# Shaping an antibody against ribosomal protein bL17

The target is the bacterial large ribosomal subunit protein bL17: MKNRKLGRDSAHRKALLRNLSTSLIVHGRIETTEKKAMELRSVADKLVTLAKRGDLHARREAAKIVFNVVADEKTGQTALQKLFDEVGPKYADRNGGYTRVIKTEMRRGDAAPMAIIEFV

The starting antibody Fv, numbered sequentially along each chain, is: VH: EVQLVESGAEVKKPGASVKVSCKASGYTLTDYGMHWVRQAPGQRLEWMGWIRHLSGATKYSQKFQDRVTITRDTSASTAYMELSSLRSEDTAIYYCARLDYIIIITSGDYSARMKDYWGQGTLVTVSS VL: QSALTQPASVSGSPGQSITISCTGTSSDIGNGGYLSWFQQHPGKAPKLMLYDVSKRPSGVSSRFSGSKSGNTASLTISGLQAEDEADYYCSSIASDRTLVFGGGTKLTVL

A model of the two together, with the target as the first chain:
């Protein structure tokens, strides 16, 4: 069990990517480190692809990534509902490239370049 | 350094149209949205609409949606607001504004930042 | 959507604290919506003073603070100075990036 640190670090990275994915769906754009923004692109592509399919299997797969949070306080729409009801249909005629990354001039500490990731 | 420079003051007759320009420098126009806000003399600020970054999709306030058109020319780094069927109550200062609000997420921590940039305002006078 | 309601004017003496209120709905202020405050001097464009109820952008004095209770947000200016004399607007930014402005409050420094 000497590898608990490594498993914990992996769990923290996975949870961060889930938070980023969920927040990207809710807000449409977010800022994070450039490295995490690049990692998030592939996750977002997977989620949009699932949302374009729209079947029960796709919803269950997306639910493994997208947290159960409210996206629209006025309607009670969840992030998962927003993904399937709004994001998927928006990209019905597009094959890939659902996000872009914009490098920002803001720096986090000494080391981490920052970027905005957003749905196109 | 980010700057927004608007076109000069205009005098129009009722029924005409006006097109105000907003030249952006210090950033790529498609990276950030552009809002248009007006203010009649002695009156409140009124949001008219915006053009979304990258896609160029627009959203208009319900009050103006039938008369306002917001566009941009990315090669000229310039946004435009056109208001048609002008009335005397359209006499106002028209501002372009970049109102950046972004959620920042690192290591599970959530924060936000907001920064504003405004044009100098364009006086449009509608009189007979 | 509801208009944001502000008092037409407030006044204070140098060195005092004043508070400007902004009342809306639960969707504008209470349970959601992004709440900002803008300062506008005569003949000038507005300037962001607070966002997310109480956060200050870089370069804004800590004399400006914000709070919210129920459907009412408040801007407080402590240590009032002559240059604080201006119009103040609250605004709400919905999740779809639409803006609503309050009617504005003229602050007079006596």
């Amino acid at each position: 069990m000497k590898n608990r640190k490594l498993g914990r670090d992996s769990a923290h990275r996975k949870a961060l990517l889930r938070n980023l994915s969920t927040s990207l769906i809710v807000h449409g754009r977010i800022e994070t480190t450039e490295k995490k923004a690049m990692e998030l692109r592939s996750v977002a592509d997977k989620l949009v692809t699932l949302a374009k399919r729209g079947d029960l299997h796709a919803r269950r797969e997306a639910a493994k990534i997208v947290f159960n949070v409210v996206a629209d306080e006025k309607t009670g729409q969840t992030a998962l509902q927003k993904l399937f009801d709004e994001v998927g249909p928006k990209y019905a005629d597009r094959n890939g490239g659902y996000t872009r990354v914009i490098k920002t001039e803001m720096r986090r500490g000494d080391a981490a370049p920052m970027a905005i990731i957003e749905f196109v | 350094e980010v700057q927004l420079v608007e076109s000069g003051a205009e005098v129009k007759k009722p029924g005409a149209s006006v097109k105000v320009s907003c030249k952006a420098s210090g950033y790529t126009l498609t990276d950030y949205g552009m809002h248009w806000v007006r203010q009649a003399p002695g009156q409140r600020l009124e949001w008219m609409g915006w053009i979304r970054h990258l896609s160029g999709a627009t959203k208009y306030s319900q009050k103006f949606q039938d008369r306002v058109t917001i566009t941009r020319d990315t090669s000229a780094s310039t946004a435009y607001m056109e208001l048609s069927s002008l009335r005397s109550e359209d006499t106002a200062i028209y501002y372009c504004a970049r109102l950046d609000y972004i959620i920042i997420i690192t290591s599970g921590d959530y924060s936000a930042r907001m920064k504003d940039y405004w044009g100098q305002g364009t006086l449009v006078t509608v009189s007979s | 959507q509801s208009a944001l309601t502000q008092p037409a004017s407030v006044s204070g003496s140098p060195g005092q604290s004043i508070t400007i209120s902004c009342t809306g709905t639960s969707s504008d202020i209470g349970n959601g919506g992004y709440l900002s405050w803008f300062q506008q001097h005569p003949g000038k464009a507005p300037k962001l003073m607070l966002y997310d109820v109480s956060k200050r952008p870089s370069g804004v004095s800590s004399r400006f603070s914000g709070s919210k209770s129920g459907n009412t947000a408040s801007l407080t200016i402590s240590g009032l100075q002559a240059e604080d004399e201006a119009d103040y607007y609250c605004s709400s930014i919905a999740s779809d990036r639409t803006l609503v402005f309050g009617g504005g409050t003229k602050l007079t420094v006596l």

All structures and outcomes here are a structural model's predictions, plausible but untested by experiment.

## The heavy loops and the target's strands

The first variant combines heavy I105L + light S27Q + light R97A. Heavy I105, in CDR-H3, rests against target L20 and I30 and makes backbone hydrogen bonds with target E31 and T32. Neither light residue has a consistent contact. The variant is predicted to bind far worse than the starting design, which remains the running best. The model cannot place it reliably on the target. Heavy I105L is the natural suspect, being the only change at a contact, but this combination does not isolate it.

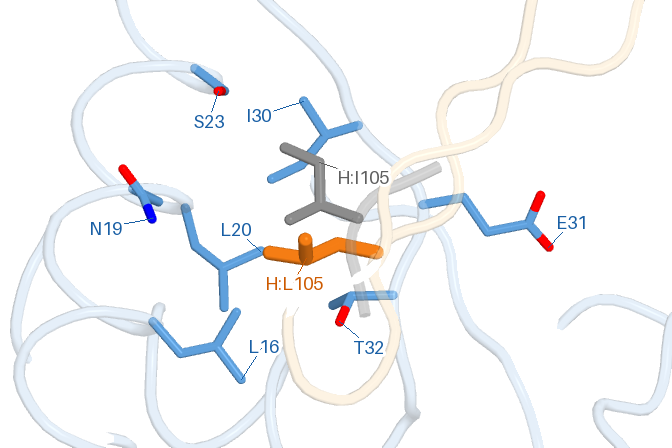
Heavy I105L is laid onto the earlier pose near target L20, I30 and E31, with the old side chain gray, the new one orange and target residues blue. In every panel, a dashed line is a polar contact in that particular model; the text counts only contacts that most of the models share.

Next comes heavy D31Y + L54F + R113N. Heavy D31, in CDR-H1, forms a salt bridge with target R100, makes a backbone hydrogen bond to target R29 and touches target I102. Heavy L54, in CDR-H2, meets target V120, while heavy R113, in CDR-H3, pairs with target E31. Predicted binding is far worse, and no dependable pose emerges. Losing the charge pairing is a plausible cause, though the added aromatic bulk could also matter.

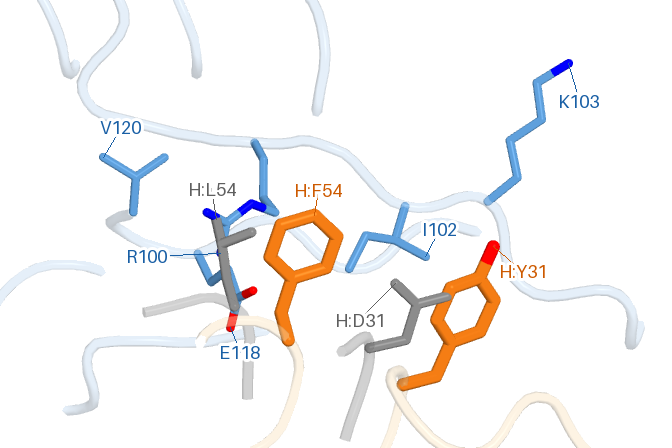
Heavy D31Y + L54F are shown with target R100, I102, E118 and V120.

Heavy D31R + Y32L changes the partner of target R100 along with a tyrosine that grazes target R29, T104 and I116. This pair is also predicted to bind far worse. There is no reliable complex to inspect, but an arginine facing target R100 would probably turn attraction into repulsion.

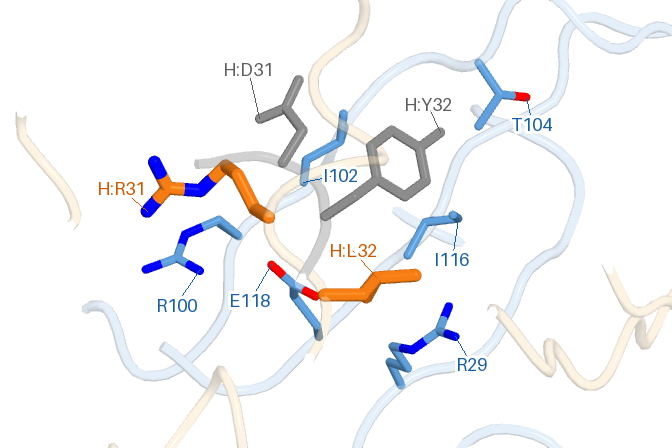
Heavy D31R + Y32L appear beside target R29, R100, T104 and I116.

Heavy T30G removes the side chain from a residue that makes a backbone hydrogen bond to target R100. The variant is predicted to bind worse. Glycine keeps that bond, so the contacts do not explain the loss. Its extra flexibility may leave CDR-H1 less firmly shaped.

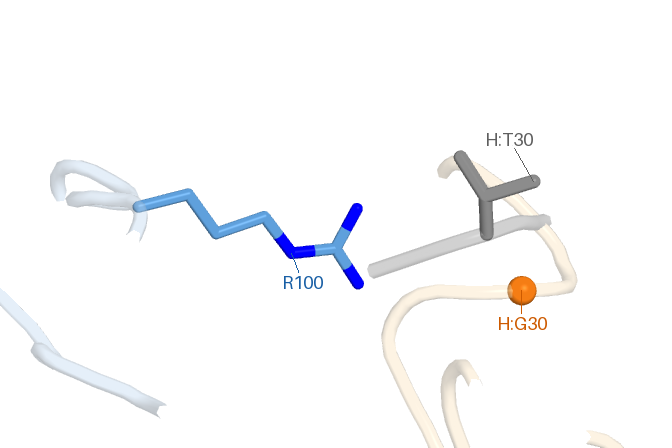
Heavy T30G is shown next to target R100.

Heavy D100E + I104E + I105V alters a stretch of CDR-H3. Heavy D100 has no regular partner, heavy I104 lies against target E31, and heavy I105 reaches target L20 and I30. The prediction is for far worse binding, with the antibody's placement unresolved. A new glutamate beside target E31 could be repelled, although any of the changes might contribute.

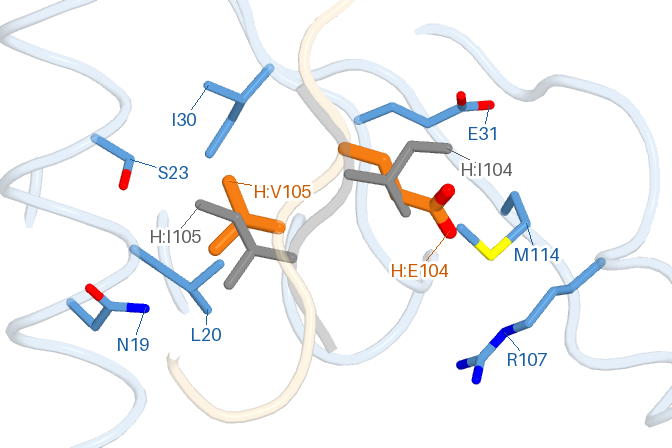
Heavy I104E + I105V are drawn among target L20, I30, E31 and M114.

Heavy L54F + R113Q revisits the leucine touching target V120 and the arginine paired with target E31. It is predicted to bind far worse than the running best, and the model finds no convincing arrangement. Glutamine can form hydrogen bonds but cannot supply the salt bridge. That may be the problem, though the phenylalanine's part cannot be separated here.

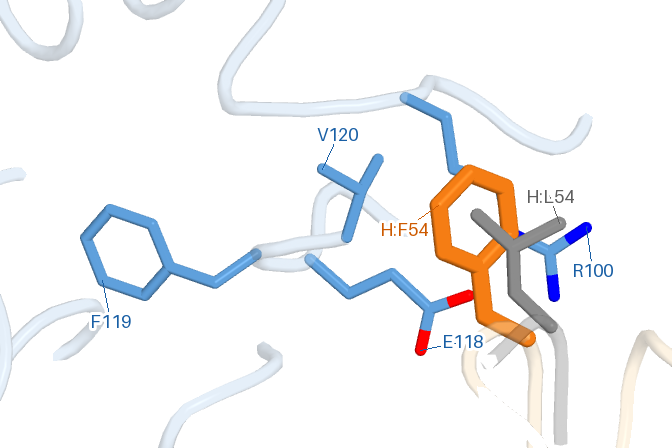
Heavy L54F is overlaid on the earlier pose beside target R100, E118 and V120.

## CDR-H3 along target I30 and E31

Heavy I105L now appears alone, at the position that touches target L20 and I30 and bonds to the target's strand. Even this conservative change is predicted to bind far worse, leaving no trustworthy pose. Leucine is the same size as isoleucine but branches farther from the backbone. Branching at the beta carbon, the first atom of the side chain, favors an extended conformation and may help this loop line up with the strand.

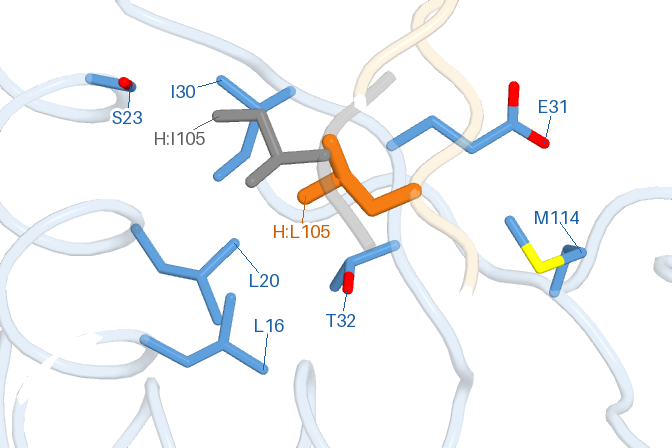
Heavy I105L is superimposed on the earlier pose among target L16, L20, I30 and T32.

Heavy I104D replaces the neighboring isoleucine, which leans on target E31. Binding is again predicted to be far worse, and the new contacts cannot be read with confidence. Aspartate removes a nonpolar, beta-branched side chain and brings negative charge near a glutamate. Either effect could also account for the earlier variant containing heavy I104E.

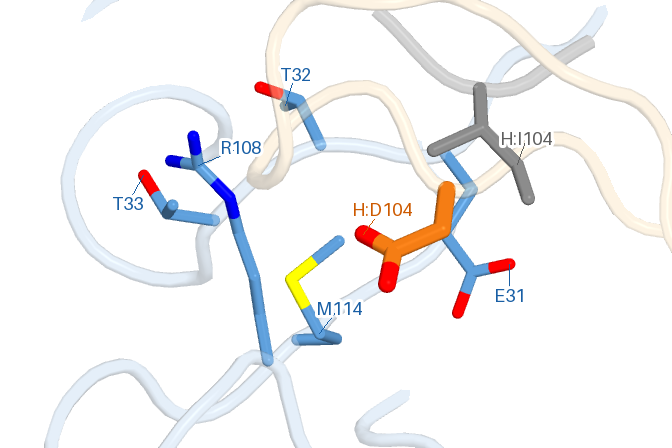
Heavy I104D is placed on the earlier pose near target E31, T32 and M114.

In heavy I102K + heavy Y110Q + light S27Q, the original isoleucine nestles among target R29, I30, E31 and I116. The tyrosine hydrogen-bonds to target S23, and the serine has no lasting contact. The combination is predicted to bind far worse, without a well-defined complex. Lysine would probably be costly to bury so near target R29, and disturbing the tyrosine's bond may add to the cost.

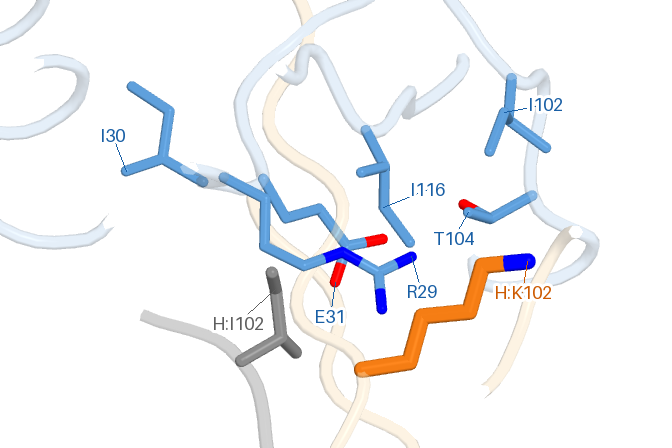
Heavy I102K is laid over the earlier pose with target R29, I30, E31 and I116.

## Around target R100 and V120

Heavy T30L + D31S + R52L changes both CDR-H1 residues that bond to target R100, plus an arginine that sits near the similarly charged target K90. The model predicts far worse binding and settles on no clear pose. Any relief from repulsion seems to be outweighed, perhaps by the missing heavy D31 salt bridge.

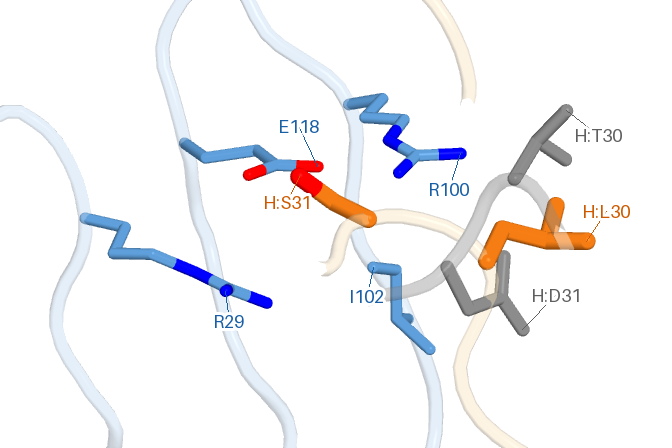
Heavy T30L + D31S are overlaid on the earlier pose near target R29, R100, I102 and E118.

Heavy L54F + Y110E replaces the leucine against target V120 and the tyrosine bonded to target S23. This variant is predicted to bind better and becomes the running best, so both changes carry forward.

Heavy F54 now lies against target R100 as well as V120, while heavy E110 only brushes target S23 and H27. Elsewhere, heavy T106 gains contact with target M114, and heavy G108 makes a backbone hydrogen bond to target N19. A broad aromatic ring plausibly suits the surface offered by an arginine and a valine, but neither change can take sole credit. Since heavy L54F is tolerated here, its earlier losses point more toward the accompanying changes, which both times removed heavy R113.

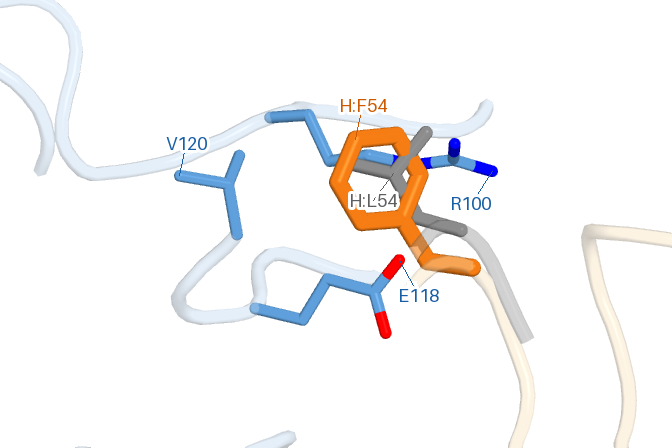
Heavy L54F is shown with target R100, E118 and V120.

## Where the target's helix meets its strand

Heavy I105V shortens a residue that, in the running best, touches target L20 and makes backbone hydrogen bonds with target E31 and T32. Predicted binding is better, and the valine is kept. It preserves those interactions and also reaches target I30, although the recently gained contacts of heavy T106 and G108 disappear. Valine shares isoleucine's beta branch, which leucine lacks, so shape probably matters more here than nonpolar bulk. The result also suggests that valine was not the trouble in heavy D100E + I104E + I105V.

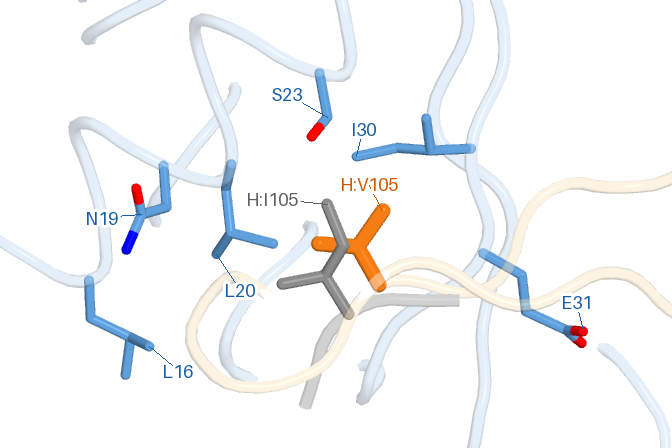
Heavy I105V appears among target L16, L20, I30 and E31.

The next variant is heavy R52K + A57E + I104V. Heavy R52 sits near target K90, heavy A57 has no consistent partner, and heavy I104 now only skims target E31 and M114. The variant is predicted to bind better, and all three changes join the running best. Heavy V104 fits against target E31, while heavy K52 and E57 make no persistent contact. Closer packing and less repulsion from target K90 are both reasonable explanations, and this variant cannot distinguish them.

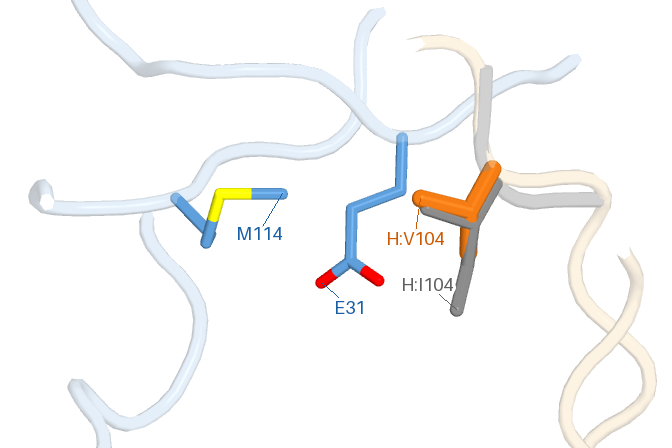
Heavy I104V is drawn beside target E31 and M114.

## The flanks at target I116, R100 and H27

Heavy T30V + Y32V + I102F changes a threonine now in faint contact with target R100, a tyrosine resting on target I116, and an isoleucine touching target E31 and I116. The result is predicted to bind worse.

The antibody shifts on the target. Heavy V30 meets target I102, I116 and E118, heavy F102 lies against target R29 and I116, and heavy V32 just reaches target R29. Heavy D31 gains a backbone hydrogen bond to target E118 but loses its salt bridge with target R100 and its contact with target I102. Heavy H53 also loses a hydrogen bond to target R29. The new packing apparently does not repay the polar interactions it displaces.

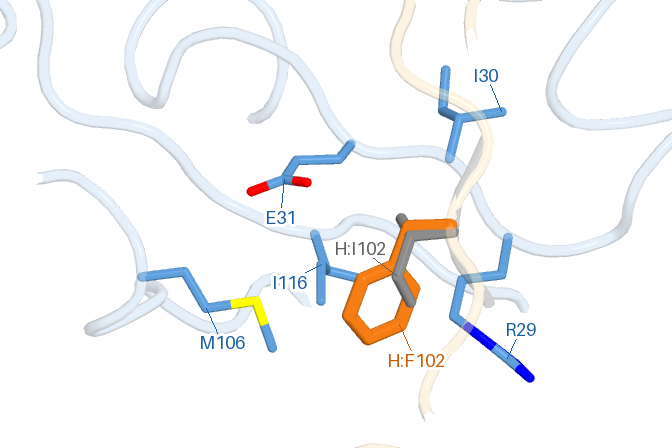
Heavy I102F is shown among target R29, I30, E31 and I116.

Heavy T106I + E110R + R113G alters the later part of CDR-H3. In the running best, heavy T106 lightly touches target L16, T32 and M114. Heavy E110 has settled against target H27, hydrogen-bonding to it and to target S23, and heavy R113 still pairs with target E31. Far worse binding is predicted.

Heavy I106 contacts target R107 and M114, and heavy K115 gains a salt bridge with target E105. However, heavy R110 merely grazes target S23, and heavy G113 has no stable contact. Giving up the bonds to the helix and to target E31 probably outweighs the gains.

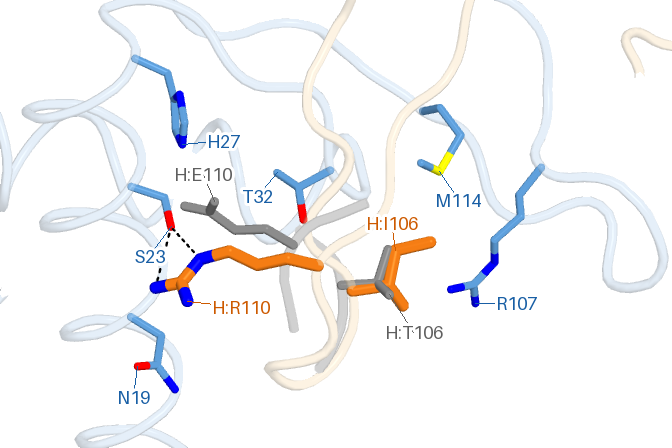
Heavy T106I + E110R appear with target S23, H27, R107 and M114.

Heavy T30N puts another small polar residue where threonine skims target R100. It is predicted to bind about as well as the running best, which keeps its threonine. Asparagine makes a backbone hydrogen bond to target R100, but so did glycine in a variant that fared worse. That bond alone seems a poor guide to what this position needs.

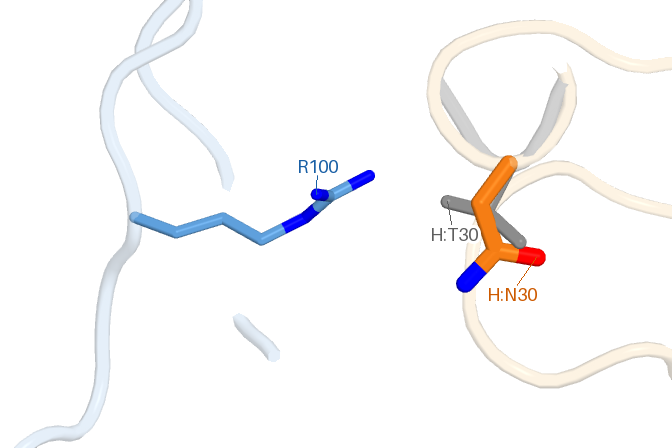
Heavy T30N is drawn next to target R100.

Heavy Y32F + I103L + R113S changes the tyrosine on target I116, an isoleucine that touches target H27 and pairs backbones with target E31, and the arginine bridged to that same glutamate. The model expects it to bind worse. Heavy F32 and L103 retain their predecessors' contacts, but heavy S113 has no partner, and heavy E110 loses its hold on target H27. The missing salt bridge is a likely contributor, though leucine could also subtly reshape the loop.

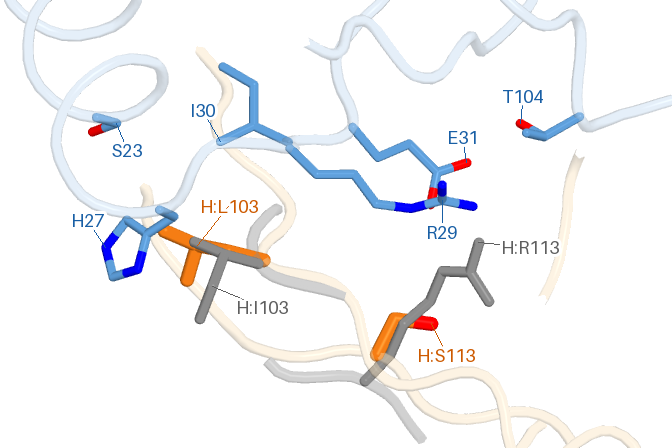
Heavy I103L + R113S are shown near target S23, H27, R29 and E31.

## The whole interface

The best design overall carries heavy R52K + L54F + A57E + I104V + I105V + Y110E, with the light chain unchanged. It is predicted to bind far better than the start, and its interface is modelled with confidence.

Its sequence is: VH: EVQLVESGAEVKKPGASVKVSCKASGYTLTDYGMHWVRQAPGQRLEWMGWIKHFSGETKYSQKFQDRVTITRDTSASTAYMELSSLRSEDTAIYYCARLDYIIVVTSGDESARMKDYWGQGTLVTVSS VL: QSALTQPASVSGSPGQSITISCTGTSSDIGNGGYLSWFQQHPGKAPKLMLYDVSKRPSGVSSRFSGSKSGNTASLTISGLQAEDEADYYCSSIASDRTLVFGGGTKLTVL

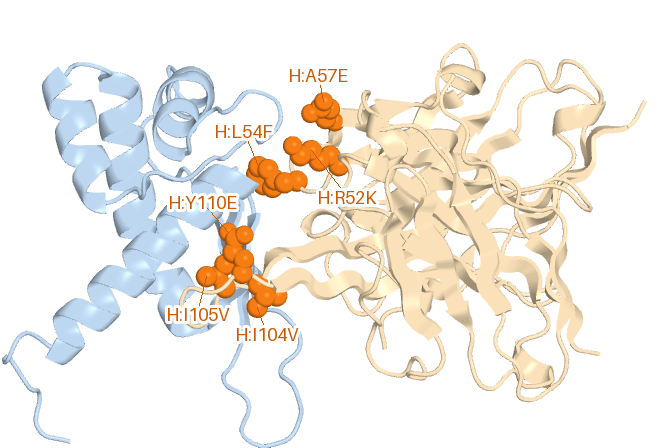
The final complex shows the target in pale blue and the antibody in pale orange, with side chains that differ from the start as orange spheres.

The predictions favor a nonpolar, beta-branched stretch at heavy 102 to 105, with heavy I103 and V105 bonded backbone to backbone with target E31. Its side chains cover target L20, H27, E31 and I116. The clearest preference is at heavy 105, where valine improves on isoleucine and leucine does far worse.

Around that stretch, they favor matched charges: heavy D31 opposite target R100, and heavy R113 opposite target E31. Every variant replacing either is predicted to bind worse or far worse, although neither was changed alone. Heavy H53 supplies hydrogen bonds to target R29 and E118, and heavy Y32 covers target I116. An aromatic ring at heavy 54, against target R100 and V120, and a glutamate at heavy 110, bonded to target S23 and H27, are supported as a pair.

The single changes argue against glycine at heavy 30, an acidic residue at heavy 104 and leucine at heavy 105. The combinations caution more tentatively against positive charge at heavy 31, 102 or 110, and against adding nonpolar contact at the expense of the existing salt bridges and hydrogen bonds.